# Minibinder substitutions against a DUF4250 domain-containing protein

Target, a DUF4250 domain-containing protein: MNSYVPLGDPYILLSWLNMKLRDECKDLEQLCERYDLSEQTICDMVGAIGYVYEKQRNRFISKDADGE

Starting minibinder, 92 residues: MREEILKKALKMKKKIEKKFREIGIDPDNEEDLEKKLGEKDKELGKRIYSHFFYFNDIVEKLEKGEEISEDDFEYAEEIYEQLIELIEKIKQ

The predicted pose of the binder on its target:
């Protein structure tokens, strides 16, 4: 069965991740377990477009916003 | 309350749809939206589609009567503003 996870595009993946963290999953570990994903793989993909996971908001945010 | 937030979200979505029409994108054909945006601009199109996908999901949840936290809606407003800005860049 094909995965629901949109691993083909890091921007679409970013939006998908933030939607699942908002609606279904309390943290990144739970999301990765539920969807059978490698945390390293998804963090690498969205990191390539400038996003990192912020635990306090349970959301991937832009590195520029976090750095300032 | 919730009705006020939904009314605001719907007004924002209407403005997004107007902006899509201004660049030749049919907002009623959401199935081809990603492809059509990518044809306009490979990089900006992906960013626009990603932001719209997130924002529209919030609107749909509000239409269904689901609760959206104030923090989540504030983030959706940021996404909306970025989305409008990106669409304007395509016009240039």
């Amino acid at each position: 069965m094909n995965s629901y996870v949109p691993l083909g595009d890091p921007y679409i993946l970013l939006s998908w991740l933030n939607m699942k963290l908002r609606d279904e999953c309390k943290d990144l570990e739970q999301l990765c377990e539920r969807y059978d994903l490698s945390e390293q793989t998804i963090c690498d993909m969205v990191g390539a477009i400038g996003y990192v996971y912020e635990k306090q908001r349970n959301r991937f945010i832009s590195k520029d916003a976090d750095g300032e | 309350m919730r009705e006020e937030i939904l009314k605001k979200a719907l007004k924002m979505k209407k403005k997004i749809e107007k902006k899509f029409r201004e660049i030749g994108i049919d907002p009623d054909n959401e199935e081809d939206l990603e492809k059509k945006l990518g044809e306009k601009d490979k990089e900006l199109g992906k960013r626009i589609y990603s932001h719209f996908f997130y924002f529209n999901d919030i609107v749909e949840k509000l239409e269904k009567g689901e609760e959206i936290s104030e923090d989540d809606f504030e983030y959706a407003e940021e996404i909306y503003e970025q989305l409008i800005e990106l669409i304007e860049k395509i016009k240039q």

The site on the target includes helical residues Y11, I12, L14, S15, N18, M19, R22, D23, I49 and R57, strand residues Y51 and R59 to S62, and loop residues D9, A65 and E68. All structures and binding effects here are computed, not measured, and may be mistaken.

Substitutions are always in the binder. Each mutant is compared with the parent sequence, the best design so far. The first parent is the starting design, which has no reliably modelled binding mode.

## Mutant 1

Y54->F + D57->Y + K61->R + D72->K comes out behind in the prediction. It removes acidic side chains from helices 3 and 4, but neither complex is defined well enough for contacts to explain the result.

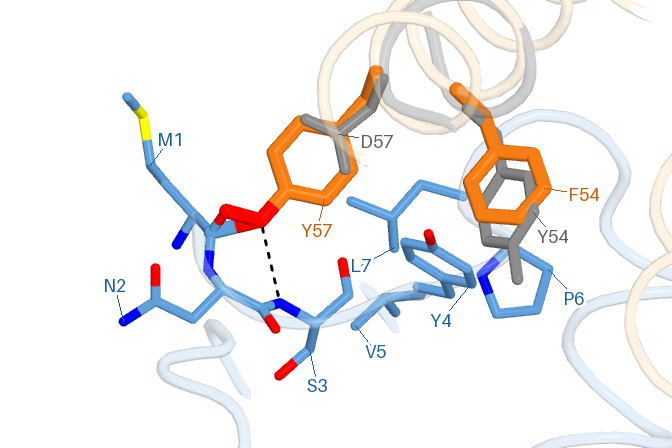
Y54->F and D57->Y near target M1 to L7, with the old binder overlaid on the new pose; old side chains are gray, new ones orange and target residues blue. Dashes in these pictures mark polar contacts in a single prediction; only those that persist from model to model count as bonds in the text.

## Mutant 2

M1->S + L33->M + K46->Q + R47->F gives a predicted loss. Helix 3 gives up two positive charges, and the binder's placement stays uncertain.

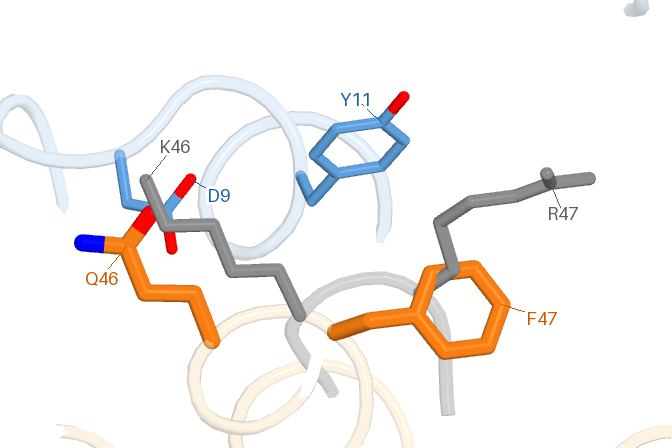
R47->F and K46->Q near target D9 and Y11.

## Mutant 3

With R47->E + Y54->D + Y75->F, predicted binding is weaker. Helix 3 becomes more acidic and helix 4 loses a hydroxyl, again without a dependable interface to interpret.

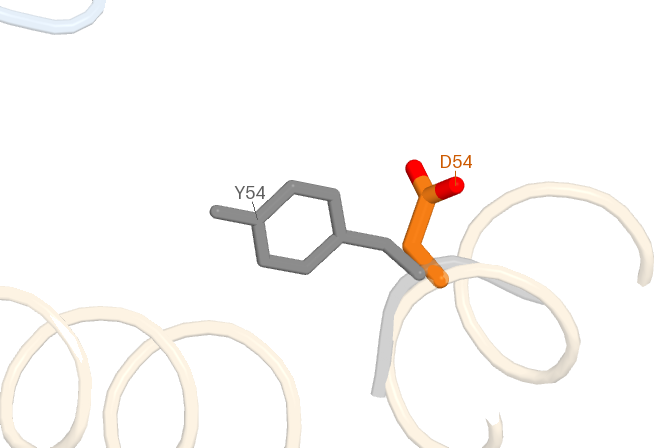
Y54->D, with the old binder overlaid on the new pose and no target residue close enough to draw.

## Mutant 4

R47->L + Y54->D + D71->W leaves predicted affinity about the same. Adding hydrophobic groups to helices 3 and 4 while removing the ring at 54 does not settle the pose, and the parent sequence stays.

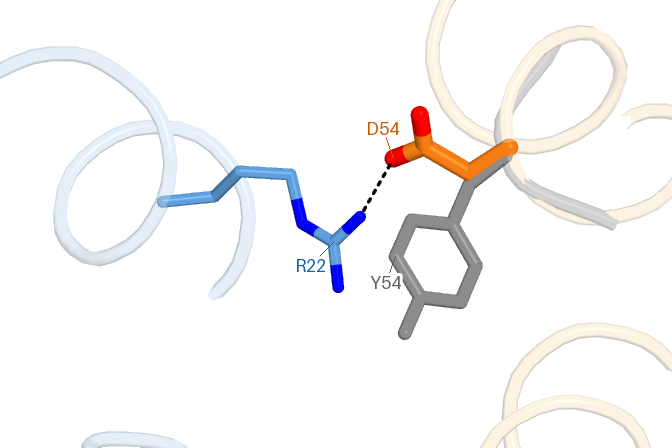
Y54->D near target R22, with the old binder overlaid on the new pose.

## Mutant 5

The calculation disfavors E34->R + H51->N + F53->V + K61->W. Helix 2 has a charge reversed and helix 3 is reshaped, but no trustworthy contacts emerge to say why.

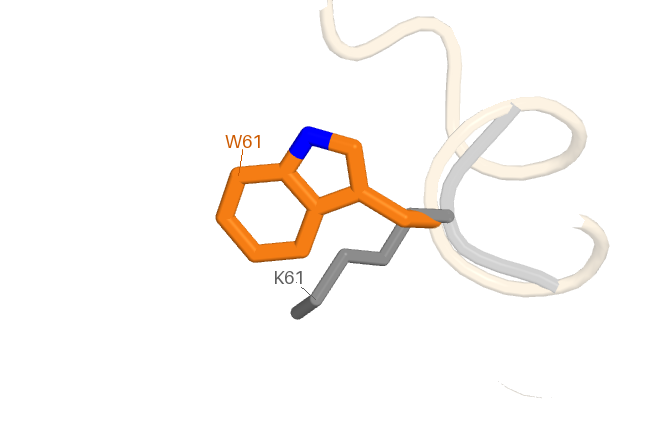
K61->W, with the old binder overlaid on the new pose and no target residue within drawing range.

## Mutant 6

Predicted affinity decreases with R47->A + H51->R + D57->F. These helix 3 changes also leave the binding mode unresolved, so the starting design remains the parent sequence.

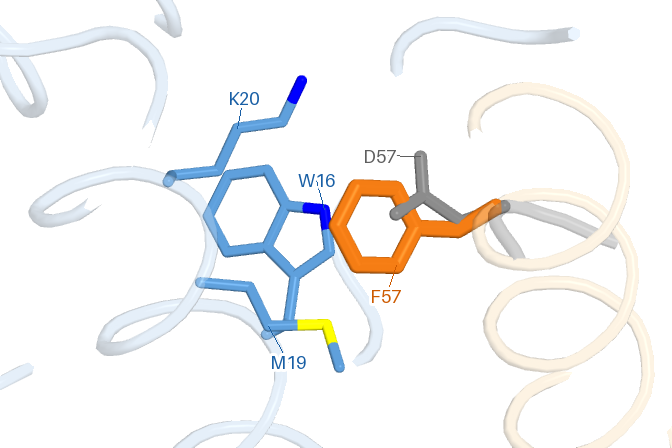
D57->F near target W16, M19 and K20, with the old binder overlaid on the new pose.

## Mutant 7

E34->Y + K46->G + Y75->F brings a large predicted gain and becomes the parent sequence. A well-defined interface appears. In helix 2, binder Y34 hydrogen-bonds to target D9 and rests against D9 and I12, where glutamate might have been repelled by the aspartate. Binder G46 in helix 3 just grazes target Y11, and F75 in helix 4 lies against target R59.

No substitution is isolated, though F75 was not enough to establish a pose in mutant 3.

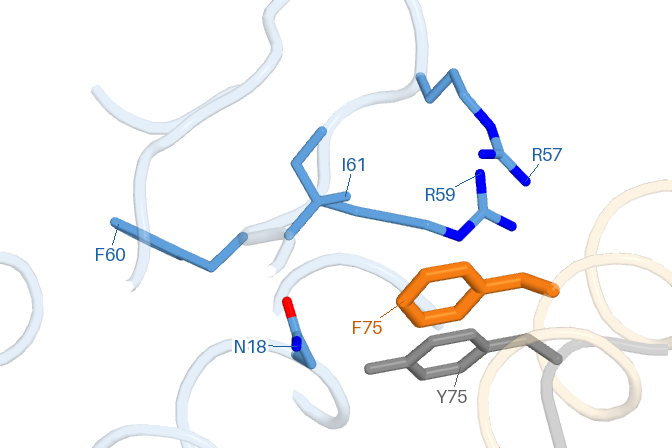
Y75->F near target N18, R57, R59, F60 and I61.

## Mutant 8

G46->A + K61->L + E78->F is disfavored by the calculation. The binder takes a different pose, with A46 against target Y11 and F78 against target S15, M19 and R22. Salt bridges from binder K61 to target D23 and from binder E78 to target R57 disappear. The new packing apparently does not compensate for those charge pairs.

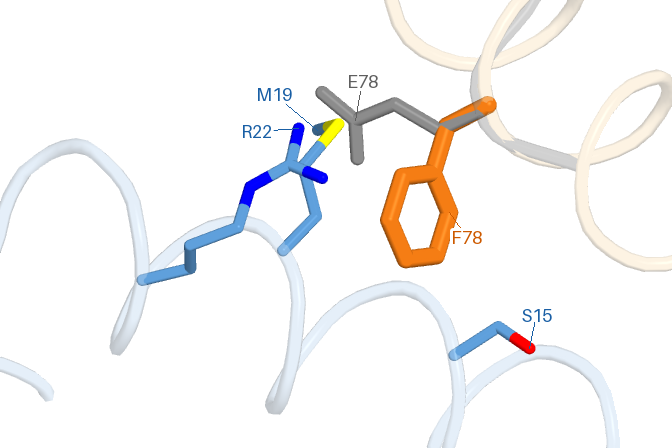
E78->F near target S15, M19 and R22, with the old binder overlaid on the new pose.

## Mutant 9

For R47->H + I48->V + I79->N, predicted binding is weaker. Binder H47 keeps the arginine's contacts with target Y11 and Y51 and adds I49, but loses the hydrogen bond to target S62. Binder S50 also loses its bond to the target S15 backbone. Positions 48 and 79 make no lasting target contact, so trimming these isoleucines may act through the binder's own packing.

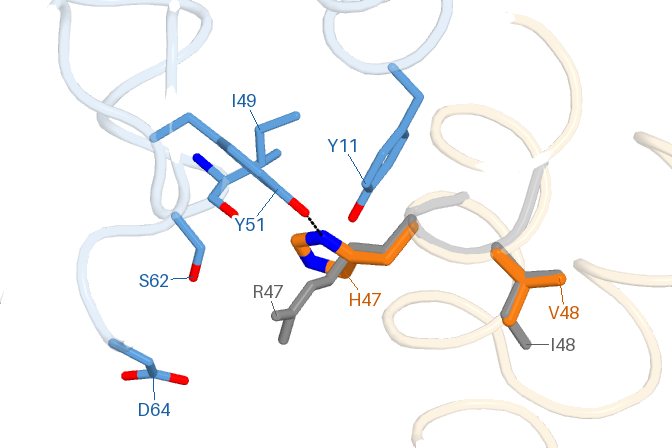
R47->H and I48->V near target Y11, I49, Y51 and S62.

## Mutant 10

K18->E + R47->F + F53->L comes out far behind in the prediction. In an altered pose, binder F47 touches only target Y11, and its ring cannot supply the arginine's hydrogen bonds to target Y51 and S62, a plausible cost. Binder L53 loses the phenylalanine's contact with target M19. Position 18 in helix 1 stays off the interface.

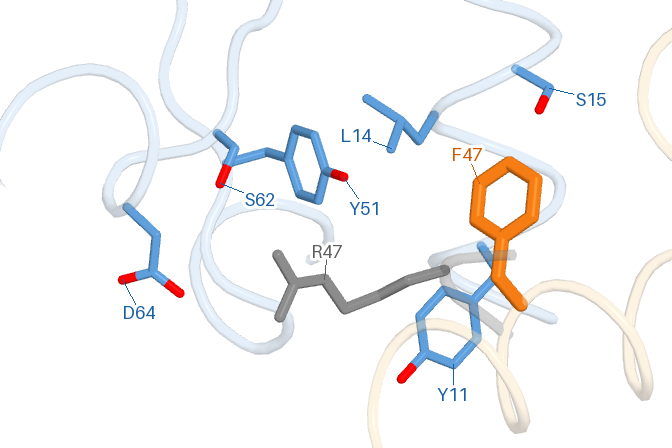
R47->F near target Y11, L14, S15, Y51 and S62.

## Mutant 11

Predicted affinity decreases sharply with H51->G + K61->E + D72->K. Glycine forfeits binder H51's packing and hydrogen bond with target Y51. The charge reversals remove salt bridges from binder 61 to target D23 and from binder 72 to target R59. Like charges would now meet there, which may explain the changed pose, in which K72 lies against target Y4 and G51 brushes target I12.

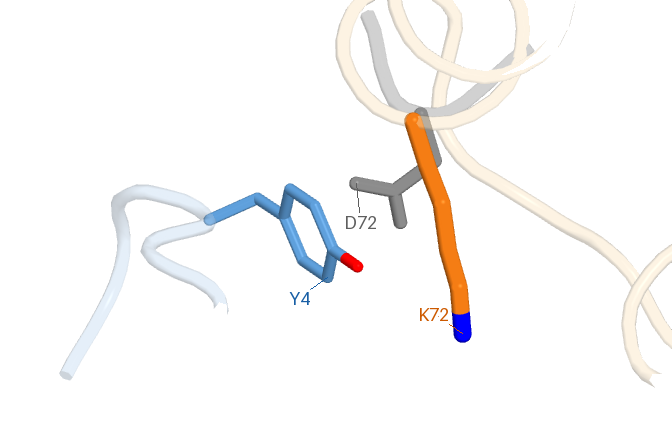
D72->K near target Y4, with the old binder overlaid on the new pose.

## Mutant 12

S50->G + F53->W + Y54->K + F75->H produces a large predicted loss, and the pose becomes unreliable. In the parent sequence, S50 hydrogen-bonds to the backbone of target Y11 and S15, F53 contacts target M19, Y54 covers target N18, M19 and R22, and F75 meets target R59. Losing the serine hydroxyl or putting lysine beside R22 could each hurt, but the effects cannot be separated.

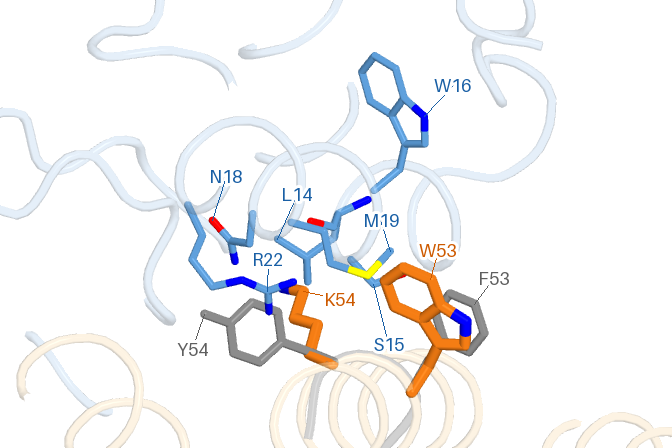
Y54->K and F53->W near target S15, N18, M19 and R22, with the mutant overlaid on the parent's pose.

## Mutant 13

The calculation strongly disfavors Y34->V + F53->A + F75->Y. The defined binding mode is lost. Valine cannot make binder Y34's hydrogen bond to target D9, alanine offers little to target M19, and tyrosine restores a hydroxyl near target R59. This fits a role for Y34 or F75 in mutant 7, although A53 confounds the comparison.

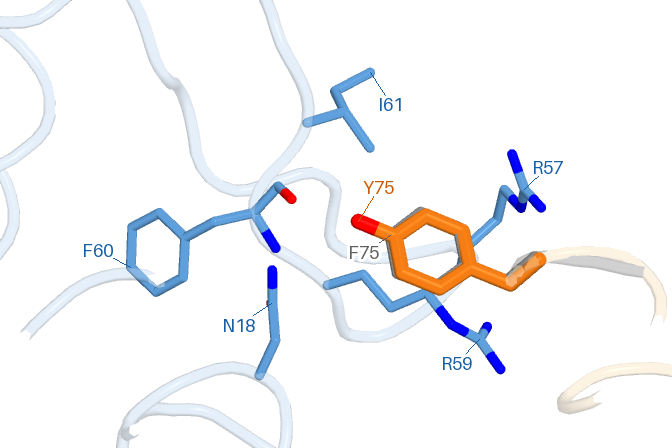
F75->Y near target N18, R57 and R59, with the mutant overlaid on the parent's pose.

## Mutant 14

R47->H + F53->L + E85->K comes out ahead in the prediction and is carried forward. Binder H47 sits against target Y11, I49 and Y51, keeping the hydrogen bond to Y51 but not S62. Binder L53 contacts target S15 instead of M19, while K85 in helix 4 has no steady partner. Binder H51 loses its hydrogen bond to target Y51.

The contacts do not clearly explain the gain. H47 and L53 also appear in mutants 9 and 10, respectively, so those losses may stem from the accompanying substitutions.

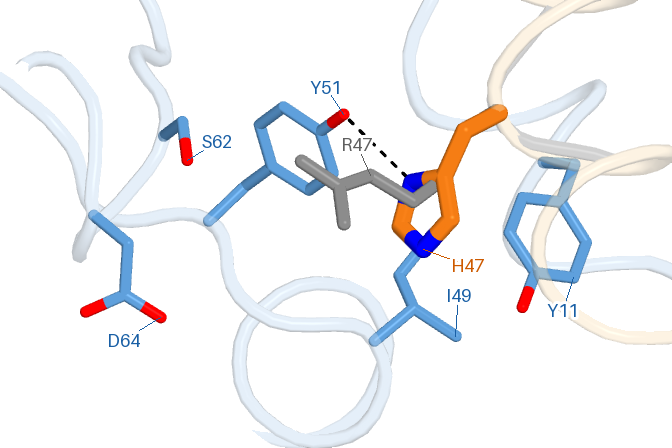
R47->H near target Y11, I49, Y51 and S62.

## Mutant 15

Predicted affinity increases with M1->S + M12->L + E43->R + Q82->K, making this the parent sequence. Binder positions 1 and 12 are off the interface. Loop residue R43 only skims target Y11, as the glutamate did, and K82 in helix 4 lightly touches target S62 and A65. Binder H51 regains its hydrogen bond to target Y51. That bond or the added positive charge may help, but no single substitution can be credited.

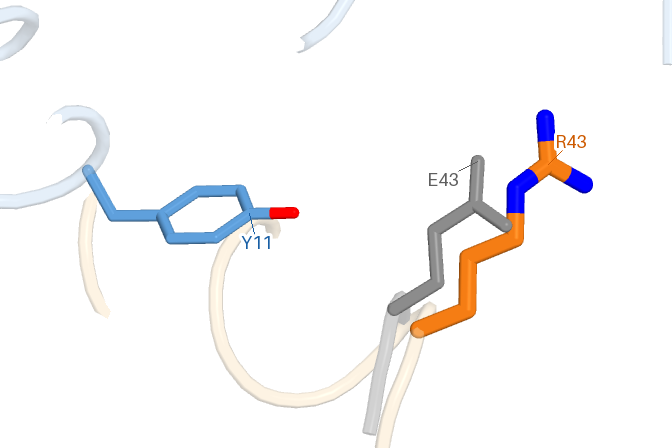
E43->R near target Y11.

## Mutant 16

With S50->W + D57->W + K89->I, predicted binding is much weaker. No dependable pose remains. Tryptophan probably cannot fit where binder S50 meets the target backbone. The other substitutions remove salt bridges from binder D57 to target R22 and from binder K89 to target E68.

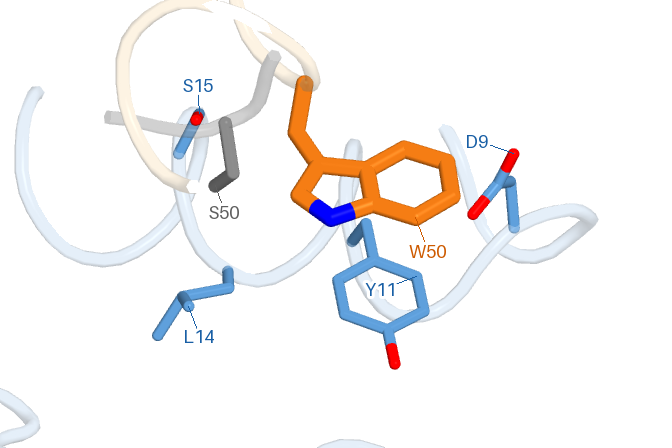
S50->W near target D9, Y11, L14 and S15.

## Mutant 17

L12->M + K42->G + H51->A gives a large predicted loss. Binder positions 12 and 42 make no steady target contact, while A51 gives up the histidine's packing and hydrogen bond with target Y51. Binder H47 also loses target I49, and binder S50 its bond to the target S15 backbone. Together with mutant 11, this suggests that H51 helps seat helix 3, though it is never changed alone.

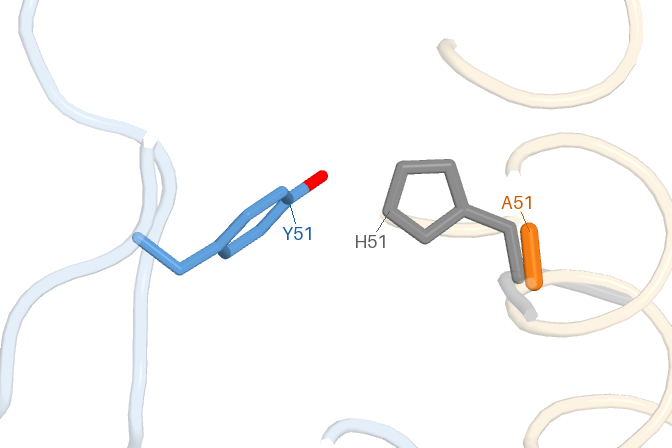
H51->A near target Y51.

## What the predictions favor

The best design is mutant 15, which also carries the substitutions of mutants 7 and 14. It has a confidently modelled interface and far stronger predicted binding than the start.

Final sequence: SREEILKKALKLKKKIEKKFREIGIDPDNEEDLYKKLGEKDKRLGGHIYSHFLYFNDIVEKLEKGEEISEDDFEFAEEIYEKLIKLIEKIKQ

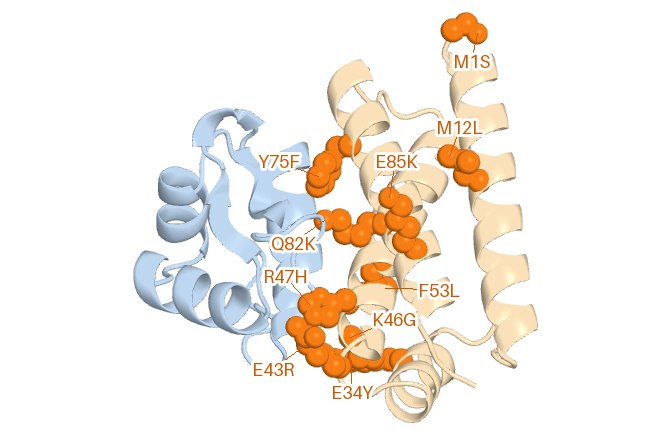
The final complex, with the target pale blue, the binder pale orange and side chains that differ from the start as orange spheres.

Binder helix 3 carries the center of the interface. The predictions favor a small hydroxyl at 50 against the backbone of target Y11 and S15, and hydrogen-bonding rings at 47 and 51 against target Y51, although arginine also serves at 47. Binder Y49 contacts target I12, leucine or phenylalanine suits 53, and Y54 covers target N18, M19 and R22. On the flanks, the favored design has Y34 at target D9 and I12, F75 at target R59, and glycine at 46 beside target Y11.

Complementary charges complete the interface: binder D57 with target R22, K61 with target D23, D71 and D72 with target R59, E78 with target R57, and K89 with target E68.

The predictions argue against reversing these charges or replacing them with hydrophobic groups, placing glycine or tryptophan at 50, truncating H51, or losing hydrogen-bonding ability at 34 and 47. Every mutant combines several substitutions, so these position-by-position preferences remain inferences.